The target was serine acetyltransferase from Campylobacter hyointestinalis.

Target sequence: MYDNGGGVVFHHSGVCITTNTVIEKGVHIYRNVTFGAKNGKAPYIKQGAKIASHSIVLGGVIIGEHSIVAPGSVVINDVPDGKVVAGIPAKILCDVTEINYCF

Starting minibinder sequence: DLKKIKKFFMKQYGNMNGKQLEKYLKDVMEDWDDWFEDMFETILTKTPTTGKSPKTVKKMKKQLKKRMKKFFKKMFKSTMKQMKKILKRLS

In silico complex, binder last:
């Protein structure tokens, strides 16, 4: 489902968002993504990030601008701006601008 | 780090048995191709194409798509193996 009123796009249902989670404009969130709390801290998702299906983002994590979280990833550490991350735990694979050359 | 991940998996999937969780993971795998096309277009907007013809750009997109599918499928298989390992401990 597309929502352009707040600038955040929720592609499907099944998204779990804890209180105080901040999601900036242009963020795309796919189905069954979970934003958890940890030690009273909620995730912060900077503008333009893409959080792929079935990913888990733990509390206190900052997801950088225009970064991409691959499907099924569990993000326990901050993701810098413009990075592609994947895995359990999620690790940096490459720069989004260099994705043509990472593969 | 694994303990943190297990704690969240327990909260998220703790009422599922191993068969239910494996079915869930298979559904995740089936969704892989569906989300990929949308993500692919988003990634392409960040790819520099300055100075290249439209025909060259189209060819580059097709080649990138194939390589990205291969890479993400490989990484996804690795991720699913890690998830199955964690889920065995839940069952």

Every structure and every effect on binding described here was computed, not measured.

The first step made two swaps in the binder, D27N in helix 2 and F76P in helix 3. D27 had grazed the target's R31, and F76 had rested on its P71. For this variant, the predicted strength of binding shrank, so the starting sequence remained the working design. The variant could not be placed reliably on the target, perhaps because proline disrupted helix 3.

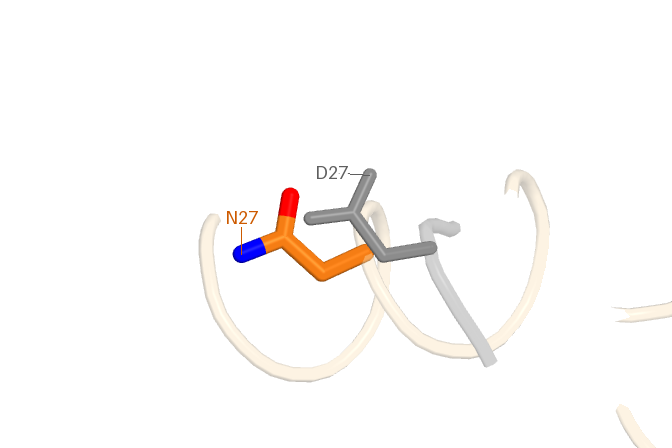
The D27N swap, old side chain in gray and new in orange, with no target residue (blue in the close-ups) near enough to be drawn. The close-ups each come from a single predicted structure, whose polar contacts are dashed; a bond that most other predictions lack is treated as absent in the text.

Step two paired T47L, in a loop, with L64S in helix 3. Both old residues touched the target's N100, T47 only faintly. The pair was expected to leave binding as it was, and was not kept. L47 packed against N100 and S64 hydrogen-bonded to it, apparently an even trade.

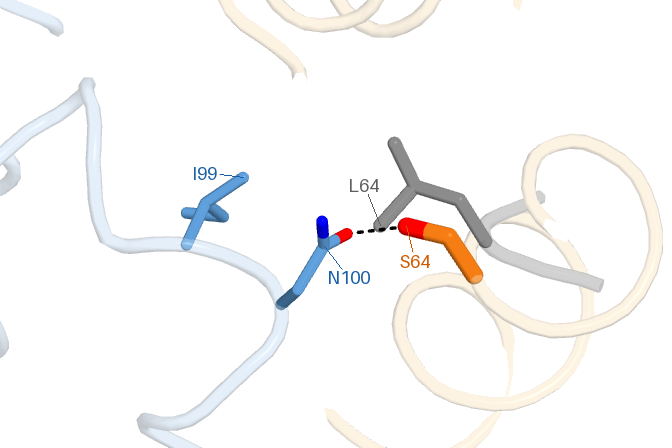
L64S beside the target's I99 and N100.

Step three combined F8Q in helix 1 with K46L in helix 2. F8 had lain against the target's I56 and L58, and K46 against its V96. Introducing the swaps brought a predicted improvement in binding, and this became the working design. Q8 kept both partners, L46 brushed the target's H66, V96 and T97, and the binder's Q12 gained contact with the target's T34. An aromatic ring seemed unnecessary at position 8, though neither swap could be credited alone.

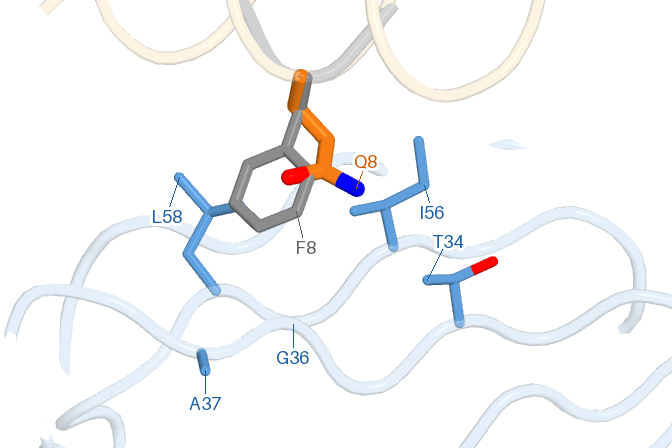
F8Q with the target's T34, I56 and L58.

Step four put W35F and I43A into helix 2. W35 had covered the target's Y30, A52, I68, A70 and P71, and I43 its I68, V96 and I99. Modelled binding afterwards was stronger, and both swaps were kept. The binder shifted, setting F35 on the target's I68, A70 and P71, and A43 on its I99 and N100. The binder's D31 also gained a hydrogen bond to the target's H54. Smaller side chains may have let the helix settle more comfortably.

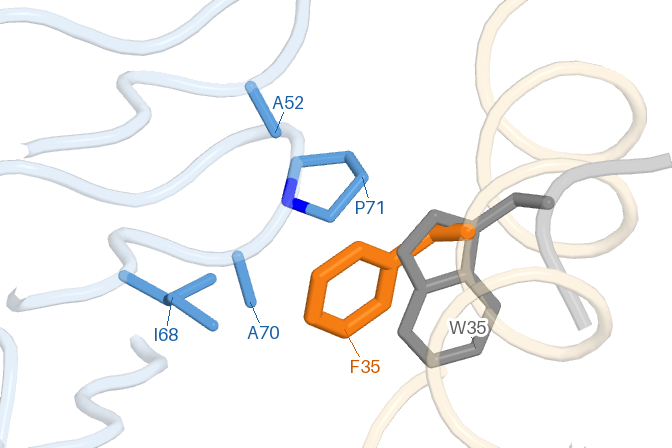
W35F, with the old binder laid onto the new pose, near the target's A52, I68, A70 and P71.

Step five tried V28Y, P48L and Q82Y. V28 in helix 2 had touched the target's H54, loop residue P48 had no lasting partner, and Q82 in helix 3 had packed against the target's I88 and hydrogen-bonded to its backbone. Modelling suggested that the binder lost a great deal of affinity, and the swaps were dropped. No trustworthy bound structure emerged to explain why, although a tyrosine at 28 may have been too bulky.

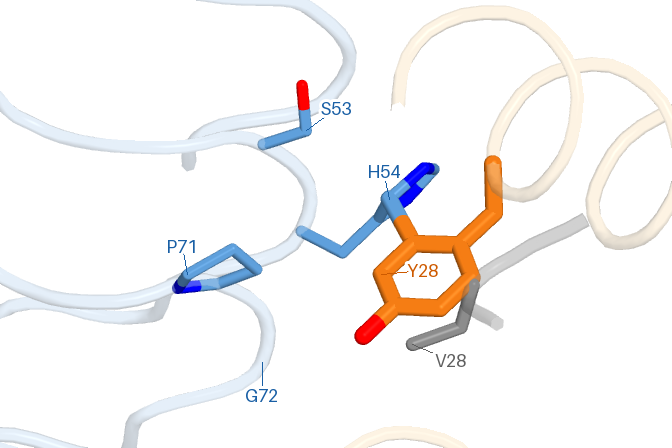
V28Y with the target's S53, H54, P71 and G72.

Step six made Y24V in helix 2 and M75E in helix 3, where the old residues leaned on the target's H54 and L93, respectively. For this variant, the computed strength of binding grew, and it became the working design. Both contacts survived, and the binder's D27 formed a salt bridge with the target's R31, while its D31 let go of H54. The new bridge may have helped, as may placing a polar side chain near the target's K91.

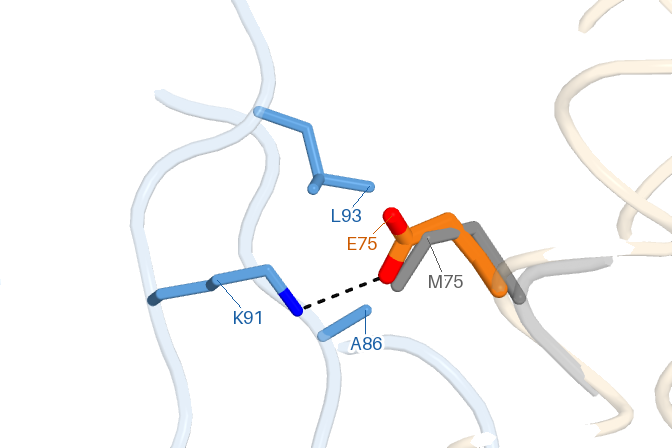
M75E beside the target's A86, K91 and L93.

Step seven combined K4L and Q12K in helix 1 with V28L. K4 had sat near the target's similarly charged K38, Q12 had hydrogen-bonded to its T34, and V28 had touched its H54 and P71. The trio was expected to improve binding and was carried forward. L4 packed against the target's K38 and L58. K12 kept the T34 bond, added one to the backbone of the target's N32 and lay along its I56, while L28 extended to its G72. Relief of charge repulsion, extra hydrogen bonding and fuller packing could each have contributed.

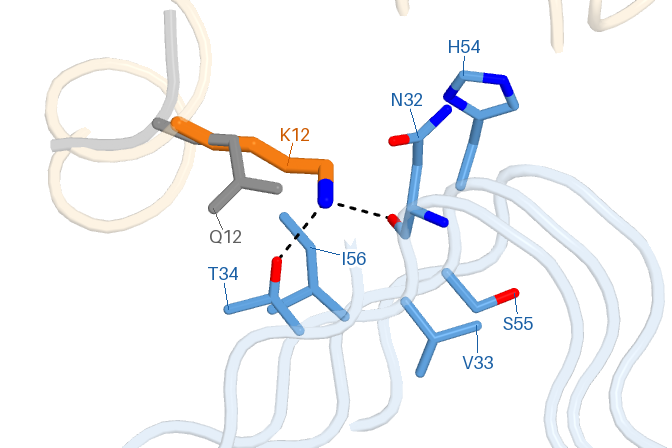
Q12K among the target's N32, T34 and I56.

Step eight tried F35M and L46N. F35 had covered the target's I68, A70 and P71, and L46 had nestled against its T97, I99 and N100. Introducing the pair brought a steep decline in predicted binding, so it was discarded. M35 no longer reached I68, and N46 exchanged its packing for a hydrogen bond to the T97 backbone. That bond probably could not repay the loss of hydrophobic contact at two sites.

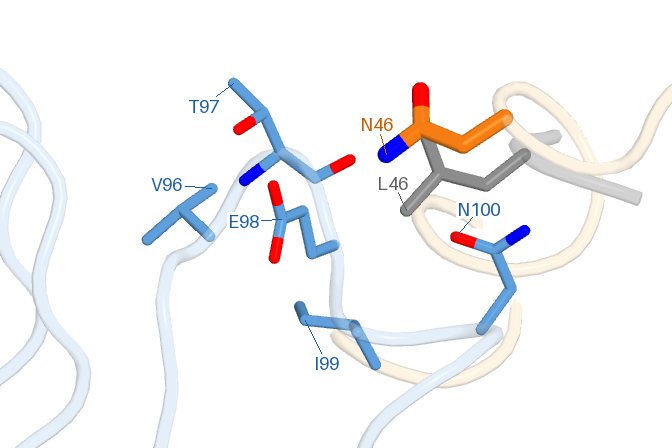
L46N along the target's V96 to N100.

Step nine made M29R and T42I in helix 2, along with L64I. M29 had no regular partner, T42 lay on the target's I99, and L64 skimmed its N100. Predicted binding afterwards was stronger, and all three joined the working design. Their own contacts were unchanged, but the binder's D31 regained its bond to the target's H54, and its F71 and T79 met the target's L93 and G72. Isoleucine plausibly suited the nonpolar I99 better than threonine had, though that swap was not isolated.

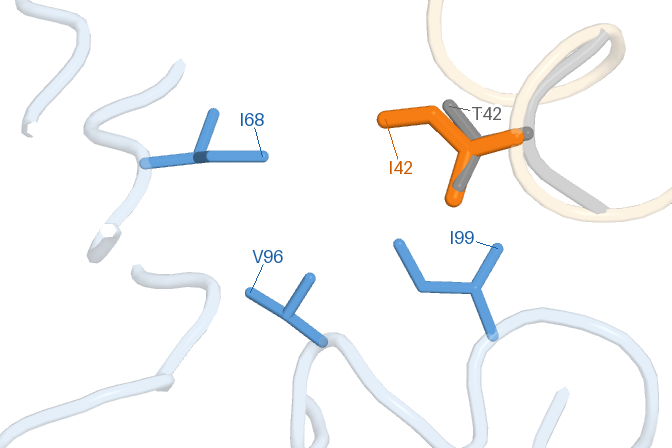
T42I with the target's I68, V96 and I99.

Step ten placed F71K, K77R and Q82M in helix 3. F71 had touched the target's L93 and F103, K77 had no steady partner, and Q82 still bonded to the backbone of the target's I88. Modelling suggested that the binder retained its affinity, and the working design stood. K71 kept only F103, and M82 packed against I88 without the hydrogen bond, so both lost interactions looked dispensable.

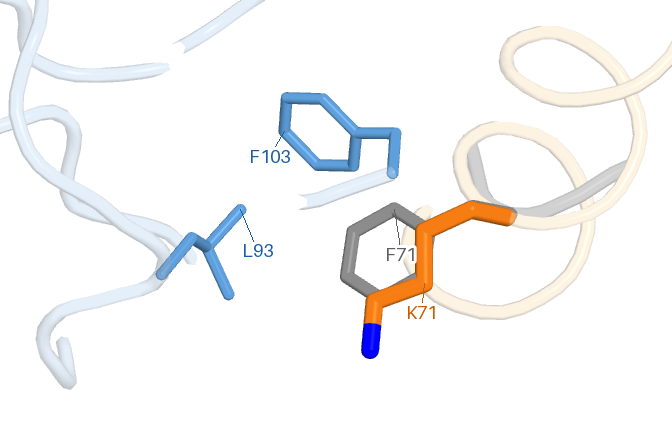
F71K beside the target's L93 and F103.

Step eleven paired M39F in helix 2 with E75M. M39 had rested on the target's I68, while E75 lay against its A86 and L93 and formed a salt bridge with its K91. For this variant, the predicted strength of binding shrank sharply, and it was set aside. F39 moved onto the target's V84, I99 and F103, and the binder's M68 and F72 both lost F103. M75 kept only A86. The new ring may have crowded helix 3 away from F103, with the loss of polarity at 75 perhaps adding to the cost.

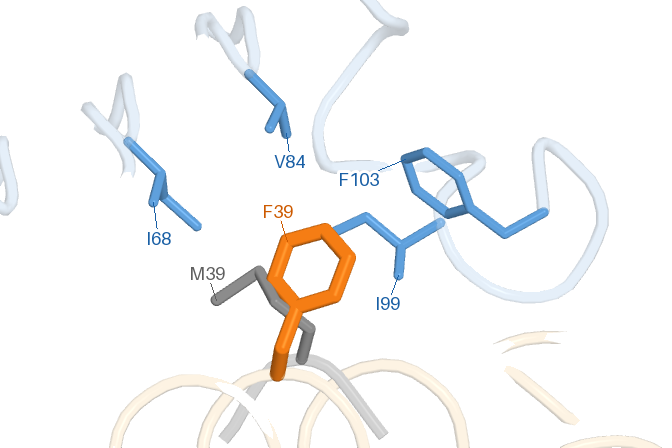
M39F among the target's I68, V84, I99 and F103.

Step twelve tried D1S at the binder's N-terminus and Q63K in helix 3. D1 had touched the target's I76, and Q63 had no lasting contact. These swaps were expected to leave binding about the same and were not adopted. S1 only grazed I76, suggesting that this contact mattered little.

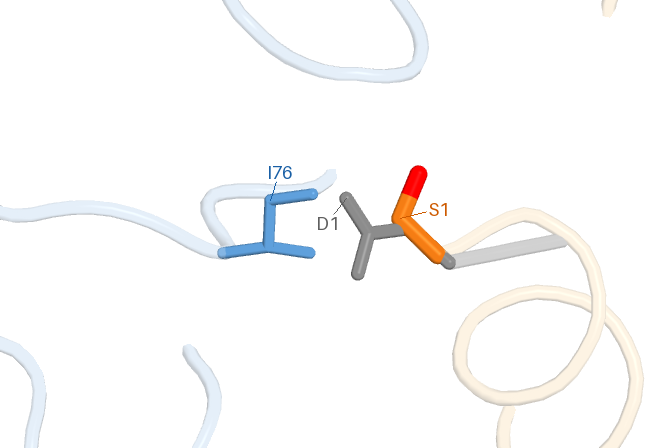
D1S next to the target's I76.

Step thirteen changed each helix, with M10K, E30R and R67K. M10 had no steady partner and E30 brushed the target's R31, while R67 lay on its F103 and hydrogen-bonded to the backbone of N100 and F103. Introducing the three brought no real shift in predicted binding, and none was kept. K67 lost both bonds, and R30 put a positive charge near R31. The contacts did not explain why this cost so little.

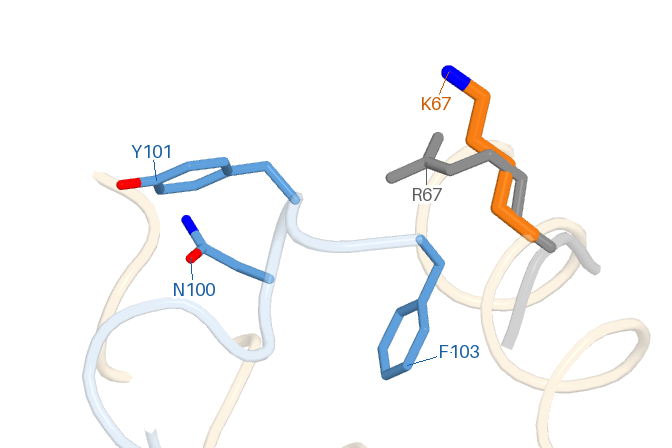
R67K with the target's N100, Y101 and F103.

Step fourteen repeated F71K and Q82M without K77R, again replacing the partners of the target's L93, F103 and I88. Computed binding afterwards was about the same, and the working design was unchanged. The L93 contact and the I88 hydrogen bond disappeared as before, so K77R had probably not been masking a penalty.

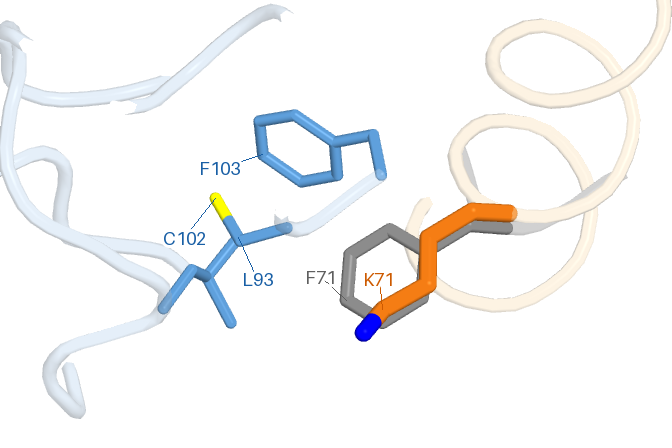
F71K near the target's L93, C102 and F103.

Step fifteen combined V24S, L46H and E75A. V24 had skimmed the target's H54, L46 had packed against its T97, I99 and N100, and E75 had engaged its A86, K91 and L93. Modelling suggested that the binder lost affinity, and the swaps were rejected. S24 still skimmed H54, H46 packed only against T97, and A75 kept just a faint touch on L93. The binder's R67 also lost its bonds to the target's backbone. Thinner packing at 46 and 75 was a likely cause.

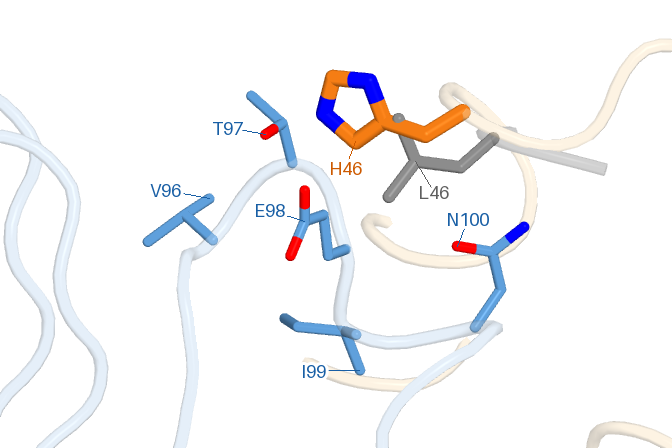
L46H along the target's V96 to N100.

Step sixteen paired L44V in helix 2 with F71K. L44 had no regular partner, and F71 spanned the target's L93 and F103. For this variant, the predicted strength of binding persisted, and the working design stayed. K71 again held only F103, perhaps because lysine's long hydrocarbon stem could partly stand in for the ring.

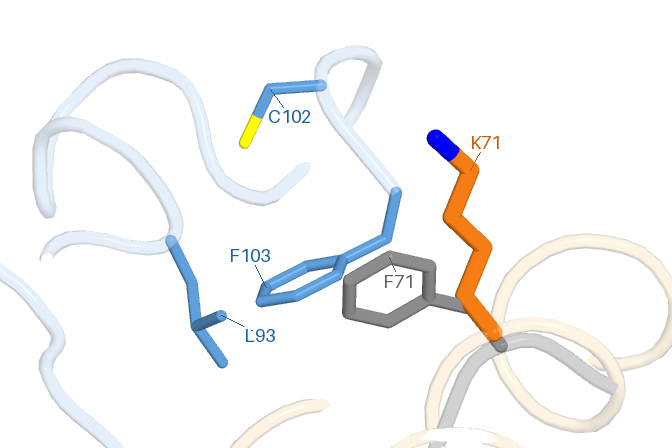
F71K with the target's L93, C102 and F103.

Step seventeen made R67K and E75Q. R67 had bonded to the target's backbone at N100 and F103, and E75 had bridged to its K91 while resting on A86 and L93. The pair was expected to leave binding as it was, and was not kept. K67 still packed against F103, and Q75 against A86 and L93, but the hydrogen bonds and salt bridge were gone. A long polar side chain at 75 seemed sufficient even without a charge.

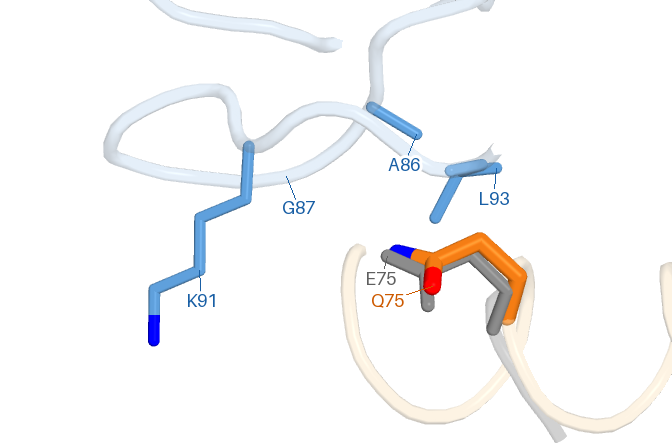
E75Q beside the target's A86, K91 and L93.

The best design was the working design from step nine, predicted to bind far better than the start and with a confidently modelled interface. It carried K4L, F8Q, Q12K, Y24V, V28L, M29R, W35F, T42I, I43A, K46L, L64I and M75E.

Final sequence: DLKLIKKQFMKKYGNMNGKQLEKVLKDLREDWDDFFEDMFEIALTLTPTTGKSPKTVKKMKKQIKKRMKKFFKKEFKSTMKQMKKILKRLS

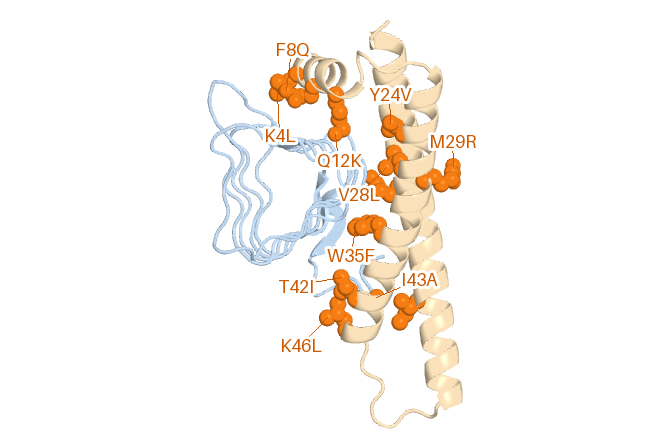
The whole final complex, target in pale blue and binder in pale orange, with side chains that differ from the start as orange spheres.

The predictions favored well-fitted hydrophobic side chains supported by polar contacts, although swaps always came in groups, so each preference is an inference. On helix 1, they favored leucine over lysine at 4, beside the target's K38, along with glutamine at 8 and a lysine at 12 reaching the target's N32 and T34. The binder's I5 and F9, never varied, covered the nonpolar patch around the target's V74.

On helix 2, the favored design offered the acidic D27 and D31 to the target's R31, and set L28, W32 and F35 around its P71. It kept methionine at 39 against the target's I68, and surrounded its I99 with isoleucine at 42, a small alanine at 43 and leucine at 46. On helix 3, it held M68 and F72 against the target's F103, with glutamate or glutamine serving at 75. Lysine at 67 or 71 and methionine at 82 were tolerated.

The predictions disfavored variants that put proline inside helix 3, added aromatic bulk at 39 or at 28 and 82 together, replaced the ring at 35 with methionine, put asparagine or histidine at 46, or made position 75 nonpolar.